# Single-residue replacements in a minibinder against a Tsukamurella SLT domain protein

The target was a transglycosylase SLT domain-containing protein from Tsukamurella.

Target sequence: MAKWAAIHSGPYLTPATALESYSWAALVMGKNAPRCQLGWATLAAIGRLTSDHGTARGHRLGDDAVVRPALRQPQKPAAKDTDGGFYDGDASADLLMGPLLFAPTVWEQWAITASSQTSTPPNPDSLDDAALTLARLLCGAGADMSTPEGWQKAVASYRPDPKFVEAVNAQAKSFTD

Starting binder sequence: MSIERVLLEIVFGDSSVDEIFSFFEELLKKVRNPRMRMVIFALFRRVNRELGSSDDIDSAIEYFQSLIREIERSR

Structure prediction before any mutation:
Amino acid sequence: MAKWAAIHSGPYLTPATALESYSWAALVMGKNAPRCQLGWATLAAIGRLTSDHGTARGHRLGDDAVVRPALRQPQKPAAKDTDGGFYDGDASADLLMGPLLFAPTVWEQWAITASSQTSTPPNPDSLDDAALTLARLLCGAGADMSTPEGWQKAVASYRPDPKFVEAVNAQAKSFTD
Amino acid sequence: MSIERVLLEIVFGDSSVDEIFSFFEELLKKVRNPRMRMVIFALFRRVNRELGSSDDIDSAIEYFQSLIREIERSR
Repeated sequence: MAKWAAIHSGPYLTPATALESYSWAALVMGKNAPRCQLGWATLAAIGRLTSDHGTARGHRLGDDAVVRPALRQPQKPAAKDTDGGFYDGDASADLLMGPLLFAPTVWEQWAITASSQTSTPPNPDSLDDAALTLARLLCGAGADMSTPEGWQKAVASYRPDPKFVEAVNAQAKSFTD
Repeated sequence: MSIERVLLEIVFGDSSVDEIFSFFEELLKKVRNPRMRMVIFALFRRVNRELGSSDDIDSAIEYFQSLIREIERSR
């Protein structure tokens, strides 16, 4: 049964490894921010829309939840370099990092390690770390995500573009219906 | 009460590792919705990875408590 369910994760186009990262992040935030009401489906929707769970453009999501090669994407318009090239390797402009496309300044504010089995700094290319980091960011908006207004405010705090917010809503609903 | 809220109470409470895994087994026997079964199984695998470390289950529990404390402090 358990192995059968992992094999059939394809109908929702969410890899089993990614679902592990999103469901854990939602559970942790249920403890830390119980009023936030963040569910796994919102995280999975964002992950699908940003990078297809780290598989866009030839990248791969490993069984250890790490995306390889490291995923980097230019901002639009080009952002000033705020980390001196430390995270993104580009001293002339910041690149969005990892499967959830964090700007370095946003990553620095919210980053957290999601696993007891690592002593390394939070890794934006780890979907475990990225999903929990995203969950912290969304719940940092202080809104109740079980309501339409709270949900919209939280997602907009990650990306304020109304078309993106609308797309996340549609995608998240498809996972739970 | 949602399935996720029940899992939160079991995973982060004072339950032993055996009690946690027994709860996942019972939950998978009862829940028939395929989507919910996929989520529950994913959670089971993820929790097992954190608690089933070959080195020390108590260390994994301490890490979970530390992780939660760190998230609370950084707000």

All structures and effects on binding were computational predictions, not measurements.

(1) Arg37Asn replaced an arginine in binder helix 3 that had no consistent contact with the target. Predicted binding was reduced, and the starting design remained the incumbent. The variant could not be placed reliably on the target. No lost contact accounted for this, although asparagine's low helix propensity may have contributed.

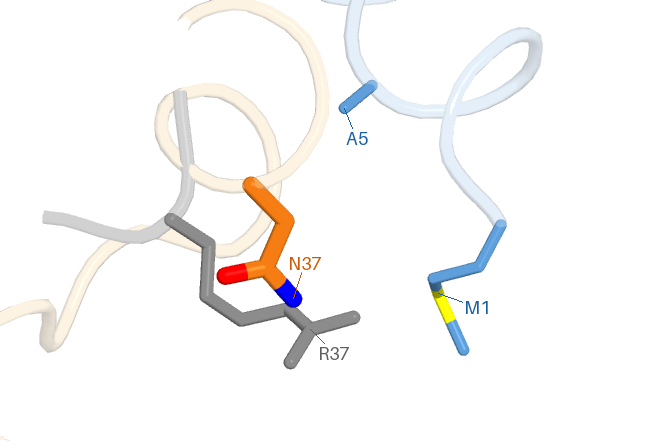
Arg37Asn overlaid on the incumbent's pose near target Met1 and Ala5, with the old side chain in gray, the new one in orange and target residues in blue. Each close-up shows one of several predicted models, with close polar atoms joined by dashes; a bond that most other predictions lack is treated as absent in the text.

(2) Arg45Phe altered a helix 3 residue that lay against target Glu20 and formed a salt bridge with it. The replacement was predicted to be severely damaging and was discarded. No well-defined binding mode emerged, plausibly because a phenyl ring could not compensate the charge of the glutamate.

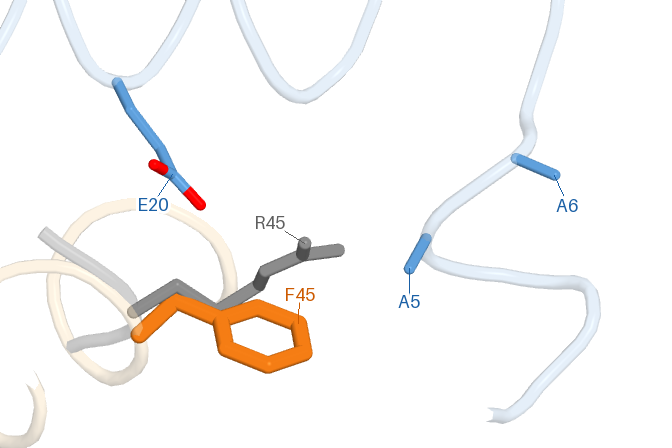
Arg45Phe with target Ala5, Ala6 and Glu20.

(3) Arg46Glu reversed the charge of a helix 3 residue that contacted target Glu20 and Trp24, hydrogen-bonded to the Ala114 backbone and formed a salt bridge with Asp128. The variant was expected to be a much weaker binder and was not kept. Its position on the target was uncertain. A carboxylate here would probably be repelled by both acidic target residues.

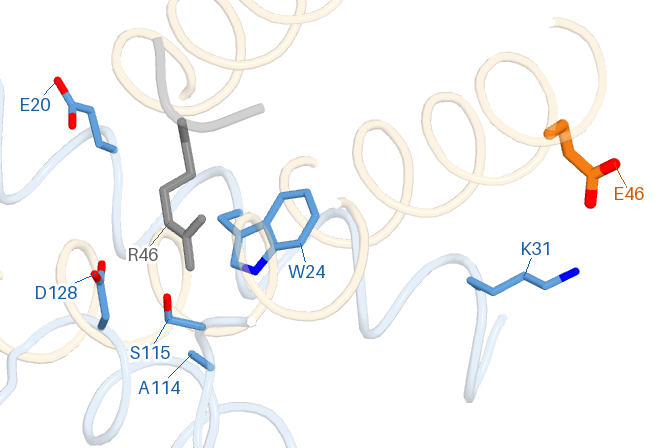
Arg46Glu overlaid on the incumbent's pose, with target Glu20, Trp24, Ala114 and Asp128.

(4) Met38Tyr replaced a helix 3 methionine that rested against target Tyr12. It was predicted to strengthen binding greatly, and the variant became the incumbent. The binder shifted, and Tyr38 met target Leu19. Binder Arg46 lost its hydrogen bond to the target Ala114 backbone, and binder Arg49 its salt bridge to target Asp128. The larger, more rigid side chain may have seated the helix well enough to outweigh those losses.

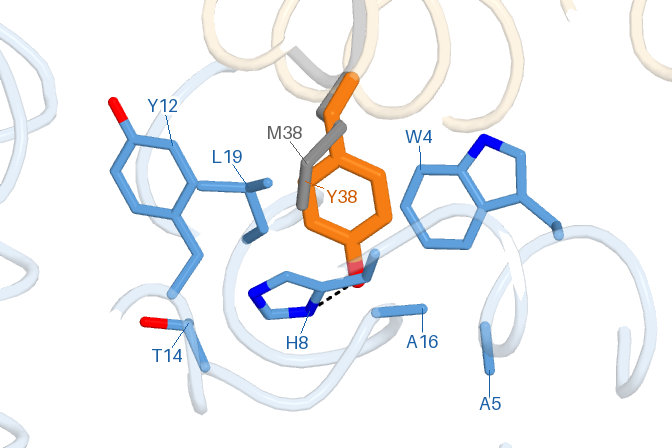
Met38Tyr with target Trp4, His8, Tyr12, Ala16 and Leu19.

(5) Ile68Tyr changed a helix 4 residue with no persistent target contact. Predicted binding was sharply reduced, and the incumbent stood. Tyr68 likewise failed to engage the target, although binder Tyr38 gained a hydrogen bond to the target Ala16 backbone and both polar interactions lost in variant 4 returned. These gains did not explain the result; the bulky ring may have disturbed the binder's own packing.

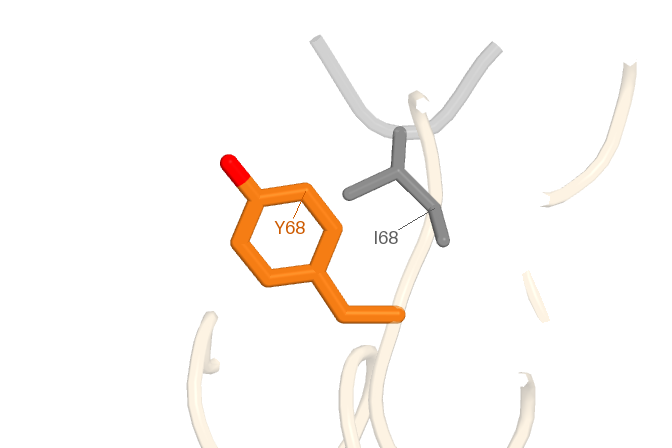
Ile68Tyr, with the earlier binder overlaid on the new pose and no target residue near enough to draw.

(6) Ala42Leu enlarged a helix 3 residue that sat against target Leu19 and Glu20. The replacement was expected to reduce affinity substantially and was rejected. Leu42 kept both neighbors and reached target Ala16, while binder Met36 and Ile68 met target Trp40 and Trp4, respectively. However, packing was lost between binder Arg45 and target Glu20 and between binder Val47 and target Trp24, suggesting that leucine propped that end of the helix away from the surface.

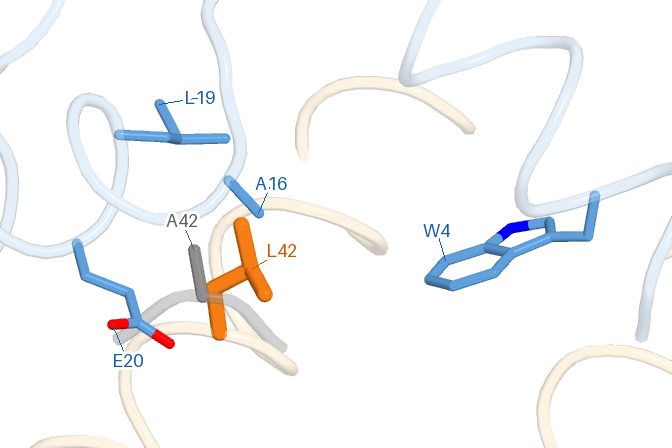
Ala42Leu with target Trp4, Ala16, Leu19 and Glu20.

(7) Arg45Ile placed a branched aliphatic residue where arginine had paired with target Glu20. It was predicted to weaken binding markedly and was not retained. As with phenylalanine, no reliable complex was obtained. The shared outcome of two differently shaped hydrophobic residues pointed to a need for arginine's charge or reach.

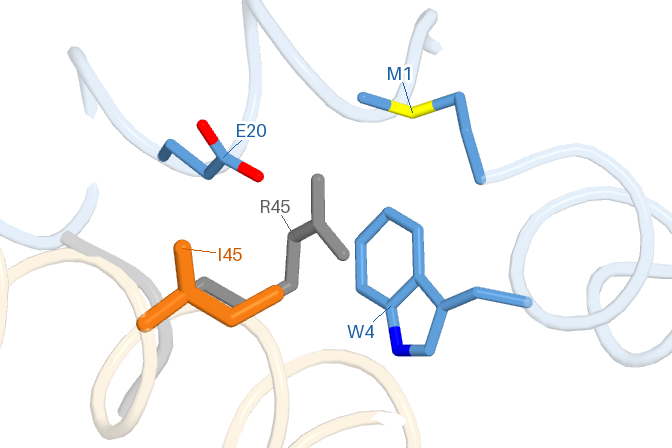
Arg45Ile overlaid on the incumbent's pose, with target Met1, Trp4 and Glu20.

(8) Leu8Thr shortened a helix 1 side chain that touched target Leu27, Gly30 and Lys31. Predicted binding was improved, and Leu8Thr/Met38Tyr became the incumbent. Thr8 retained only the contact with target Lys31, so added packing could not explain the gain. A smaller, polar residue may have better suited a position beside a charged lysine.

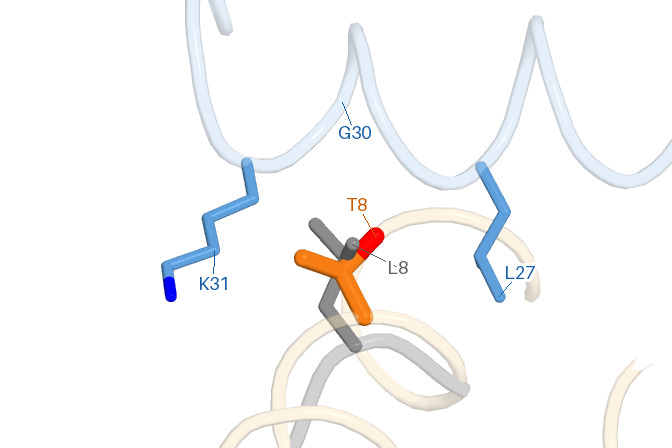
Leu8Thr with target Leu27, Gly30 and Lys31.

(9) Ala42Leu was introduced into the new incumbent, in which the alanine still adjoined target Leu19 and Glu20. It was again predicted to be highly damaging and was dropped. Leu42 kept those neighbors, binder Thr8 gained a hydrogen bond to the target Leu27 backbone, and binder Arg46 gained a salt bridge to target Glu20. Binder Arg45 and Val47 lost the same packing as in variant 6, supporting the inference that this site had little spare room.

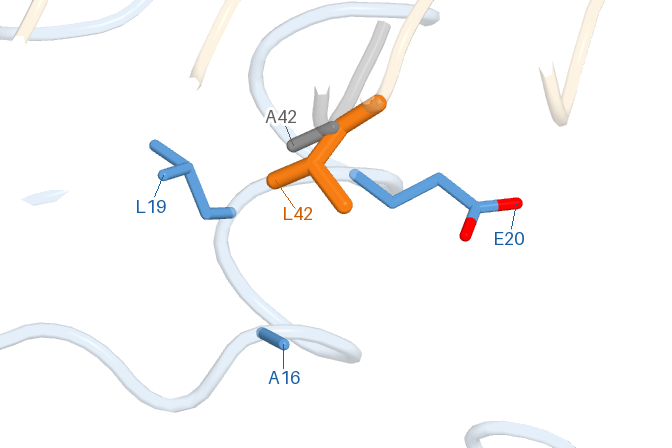
Ala42Leu with target Ala16, Leu19 and Glu20.

(10) Leu67Val trimmed a helix 4 residue that made no regular contact with the target. The variant was expected to be a weaker binder and was set aside. In an altered pose, Val67 touched target Ile112, and binder Tyr38 moved from target His8 to Pro11. Hydrogen bonds linked the binder Pro34 backbone to target Tyr12 and binder Arg35 to target Ser9. Valine may have changed how the binder's helices fitted together, leading to a less favorable orientation.

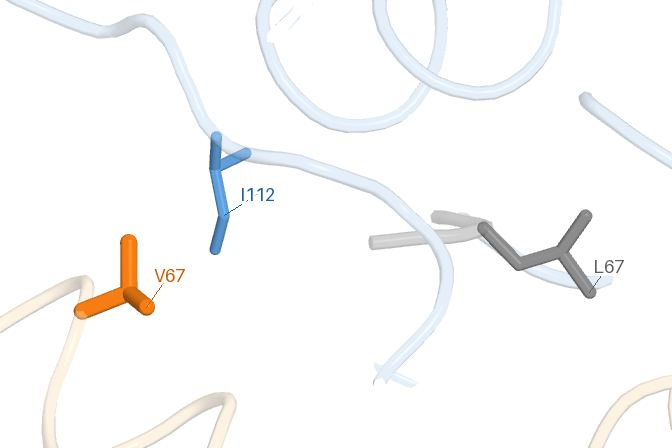
Leu67Val with target Ile112, the earlier binder overlaid on the new pose.

(11) Val39Ile lengthened a helix 3 side chain that abutted target Trp40. It was expected to reduce affinity, and valine was kept. Ile39 contacted target Pro11 as well as Trp40, and the binder moved, its Pro34 and Arg35 forming hydrogen bonds in the region of target Ser9 and Tyr12. Binder Tyr38 left target His8, and the binder Glu50 backbone lost its hydrogen bond to target Gln117. The extra bulk probably displaced the helix at a cost the new contacts did not repay.

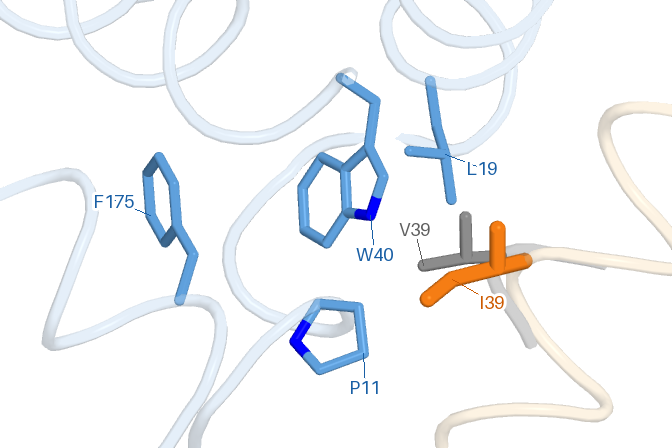
Val39Ile with target Pro11, Leu19, Trp40 and Phe175.

(12) Phe23Lys put a charge at a helix 2 position lacking any sustained target contact. Predicted binding was greatly reduced, and the variant was discarded. Lys23 did not engage the target either. Binder Leu43 gained contact with target Trp24 and binder Arg49 paired with target Asp128, but binder Tyr38 and Arg45 lost their packing against target His8 and Glu20, respectively. The effect was presumably indirect, perhaps through weaker hydrophobic support within the binder.

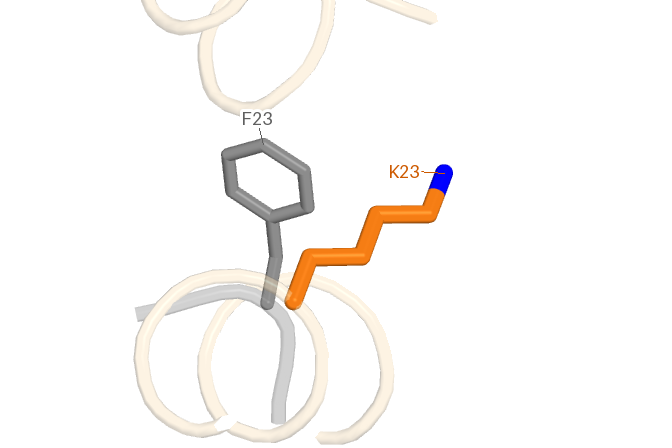
Phe23Lys, with no target residue within drawing distance.

(13) Phe41Leu replaced a helix 3 ring that only grazed target Trp4. The replacement was predicted to be tolerated, with essentially no change, and the incumbent was retained. Leu41 settled against target Trp4, as did binder Ala42 and Arg45, while binder Met36 reached target Trp40. The ring thus appeared dispensable, and the added contacts brought no evident benefit.

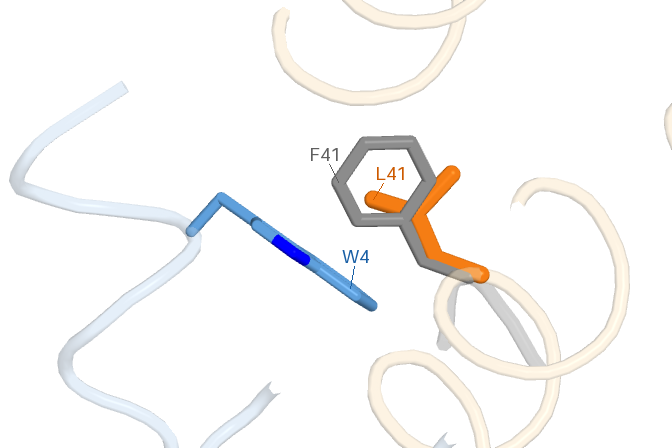
Phe41Leu with target Trp4.

(14) Leu43Ile exchanged a helix 3 leucine, which lay on target Ser23 and Leu27, for its isomer. It was predicted to weaken binding considerably and was rejected. Ile43 kept both partners. Binder Arg5 and Thr8 gained hydrogen bonds to the target backbone at Pro34 and Leu27, respectively, and binder Arg49 paired with target Asp128. However, binder Glu50 lost its packing and hydrogen bond with target Ser115. Branching nearer the backbone may have nudged the helix away from that loop.

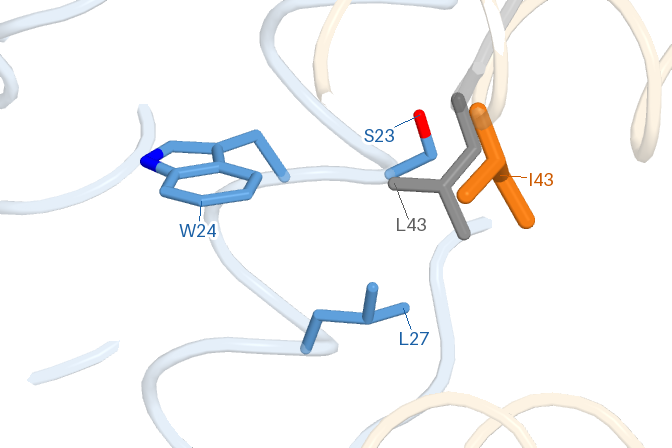
Leu43Ile with target Ser23, Trp24 and Leu27.

(15) Tyr38Phe removed the hydroxyl from the side chain that contacted target His8 and Leu19. The variant was expected to be a far weaker binder, so tyrosine stayed. The binder repositioned, with Phe38 against target Trp4 and His8 but no longer Leu19. An aromatic ring alone therefore seemed insufficient. The hydroxyl may have helped orient it, although no hydrogen bond from Tyr38 to the target was evident in the incumbent.

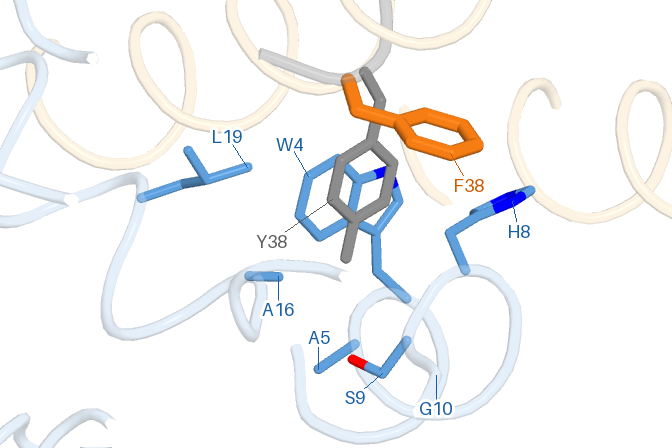
Tyr38Phe with target Trp4, His8, Ala16 and Leu19.

The best design overall was Leu8Thr/Met38Tyr. Its interface was modelled with confidence, and it was expected to be a much stronger binder than the starting design.

Final binder sequence: MSIERVLTEIVFGDSSVDEIFSFFEELLKKVRNPRMRYVIFALFRRVNRELGSSDDIDSAIEYFQSLIREIERSR

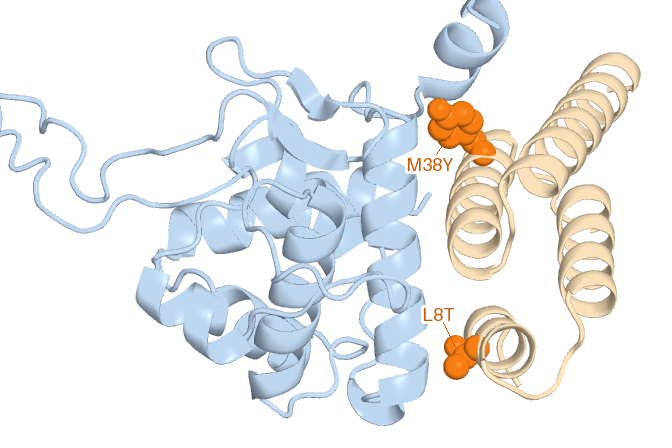
The whole final complex, with the target in pale blue, the binder in pale orange and the Leu8Thr/Met38Tyr side chains as orange spheres.

The predictions favored an interface carried by binder helix 3 with support from helix 1. Hydrophobic binder residues Val11, Phe12, Leu43 and Val47 covered the target patch around Trp24 and Leu27, and binder Val39 met target Trp40. Binder Arg45, Arg46 and Arg49 supplied positive charge opposite target Glu20 and Asp128, while binder Glu50 hydrogen-bonded to the target loop from Ser115 to Gln117. The preferred binder residues were tyrosine at 38, against target His8 and Leu19, a small alanine at 42, and threonine rather than leucine at 8.

The predictions disfavored hydrophobic residues at binder position 45, an acid at 46, added bulk at 39 or 42, and even the conservative Leu43Ile and Tyr38Phe. They also disfavored the replacements tried at binder positions 23, 37, 67 and 68, suggesting that residues with little direct contact still helped present the binding surface.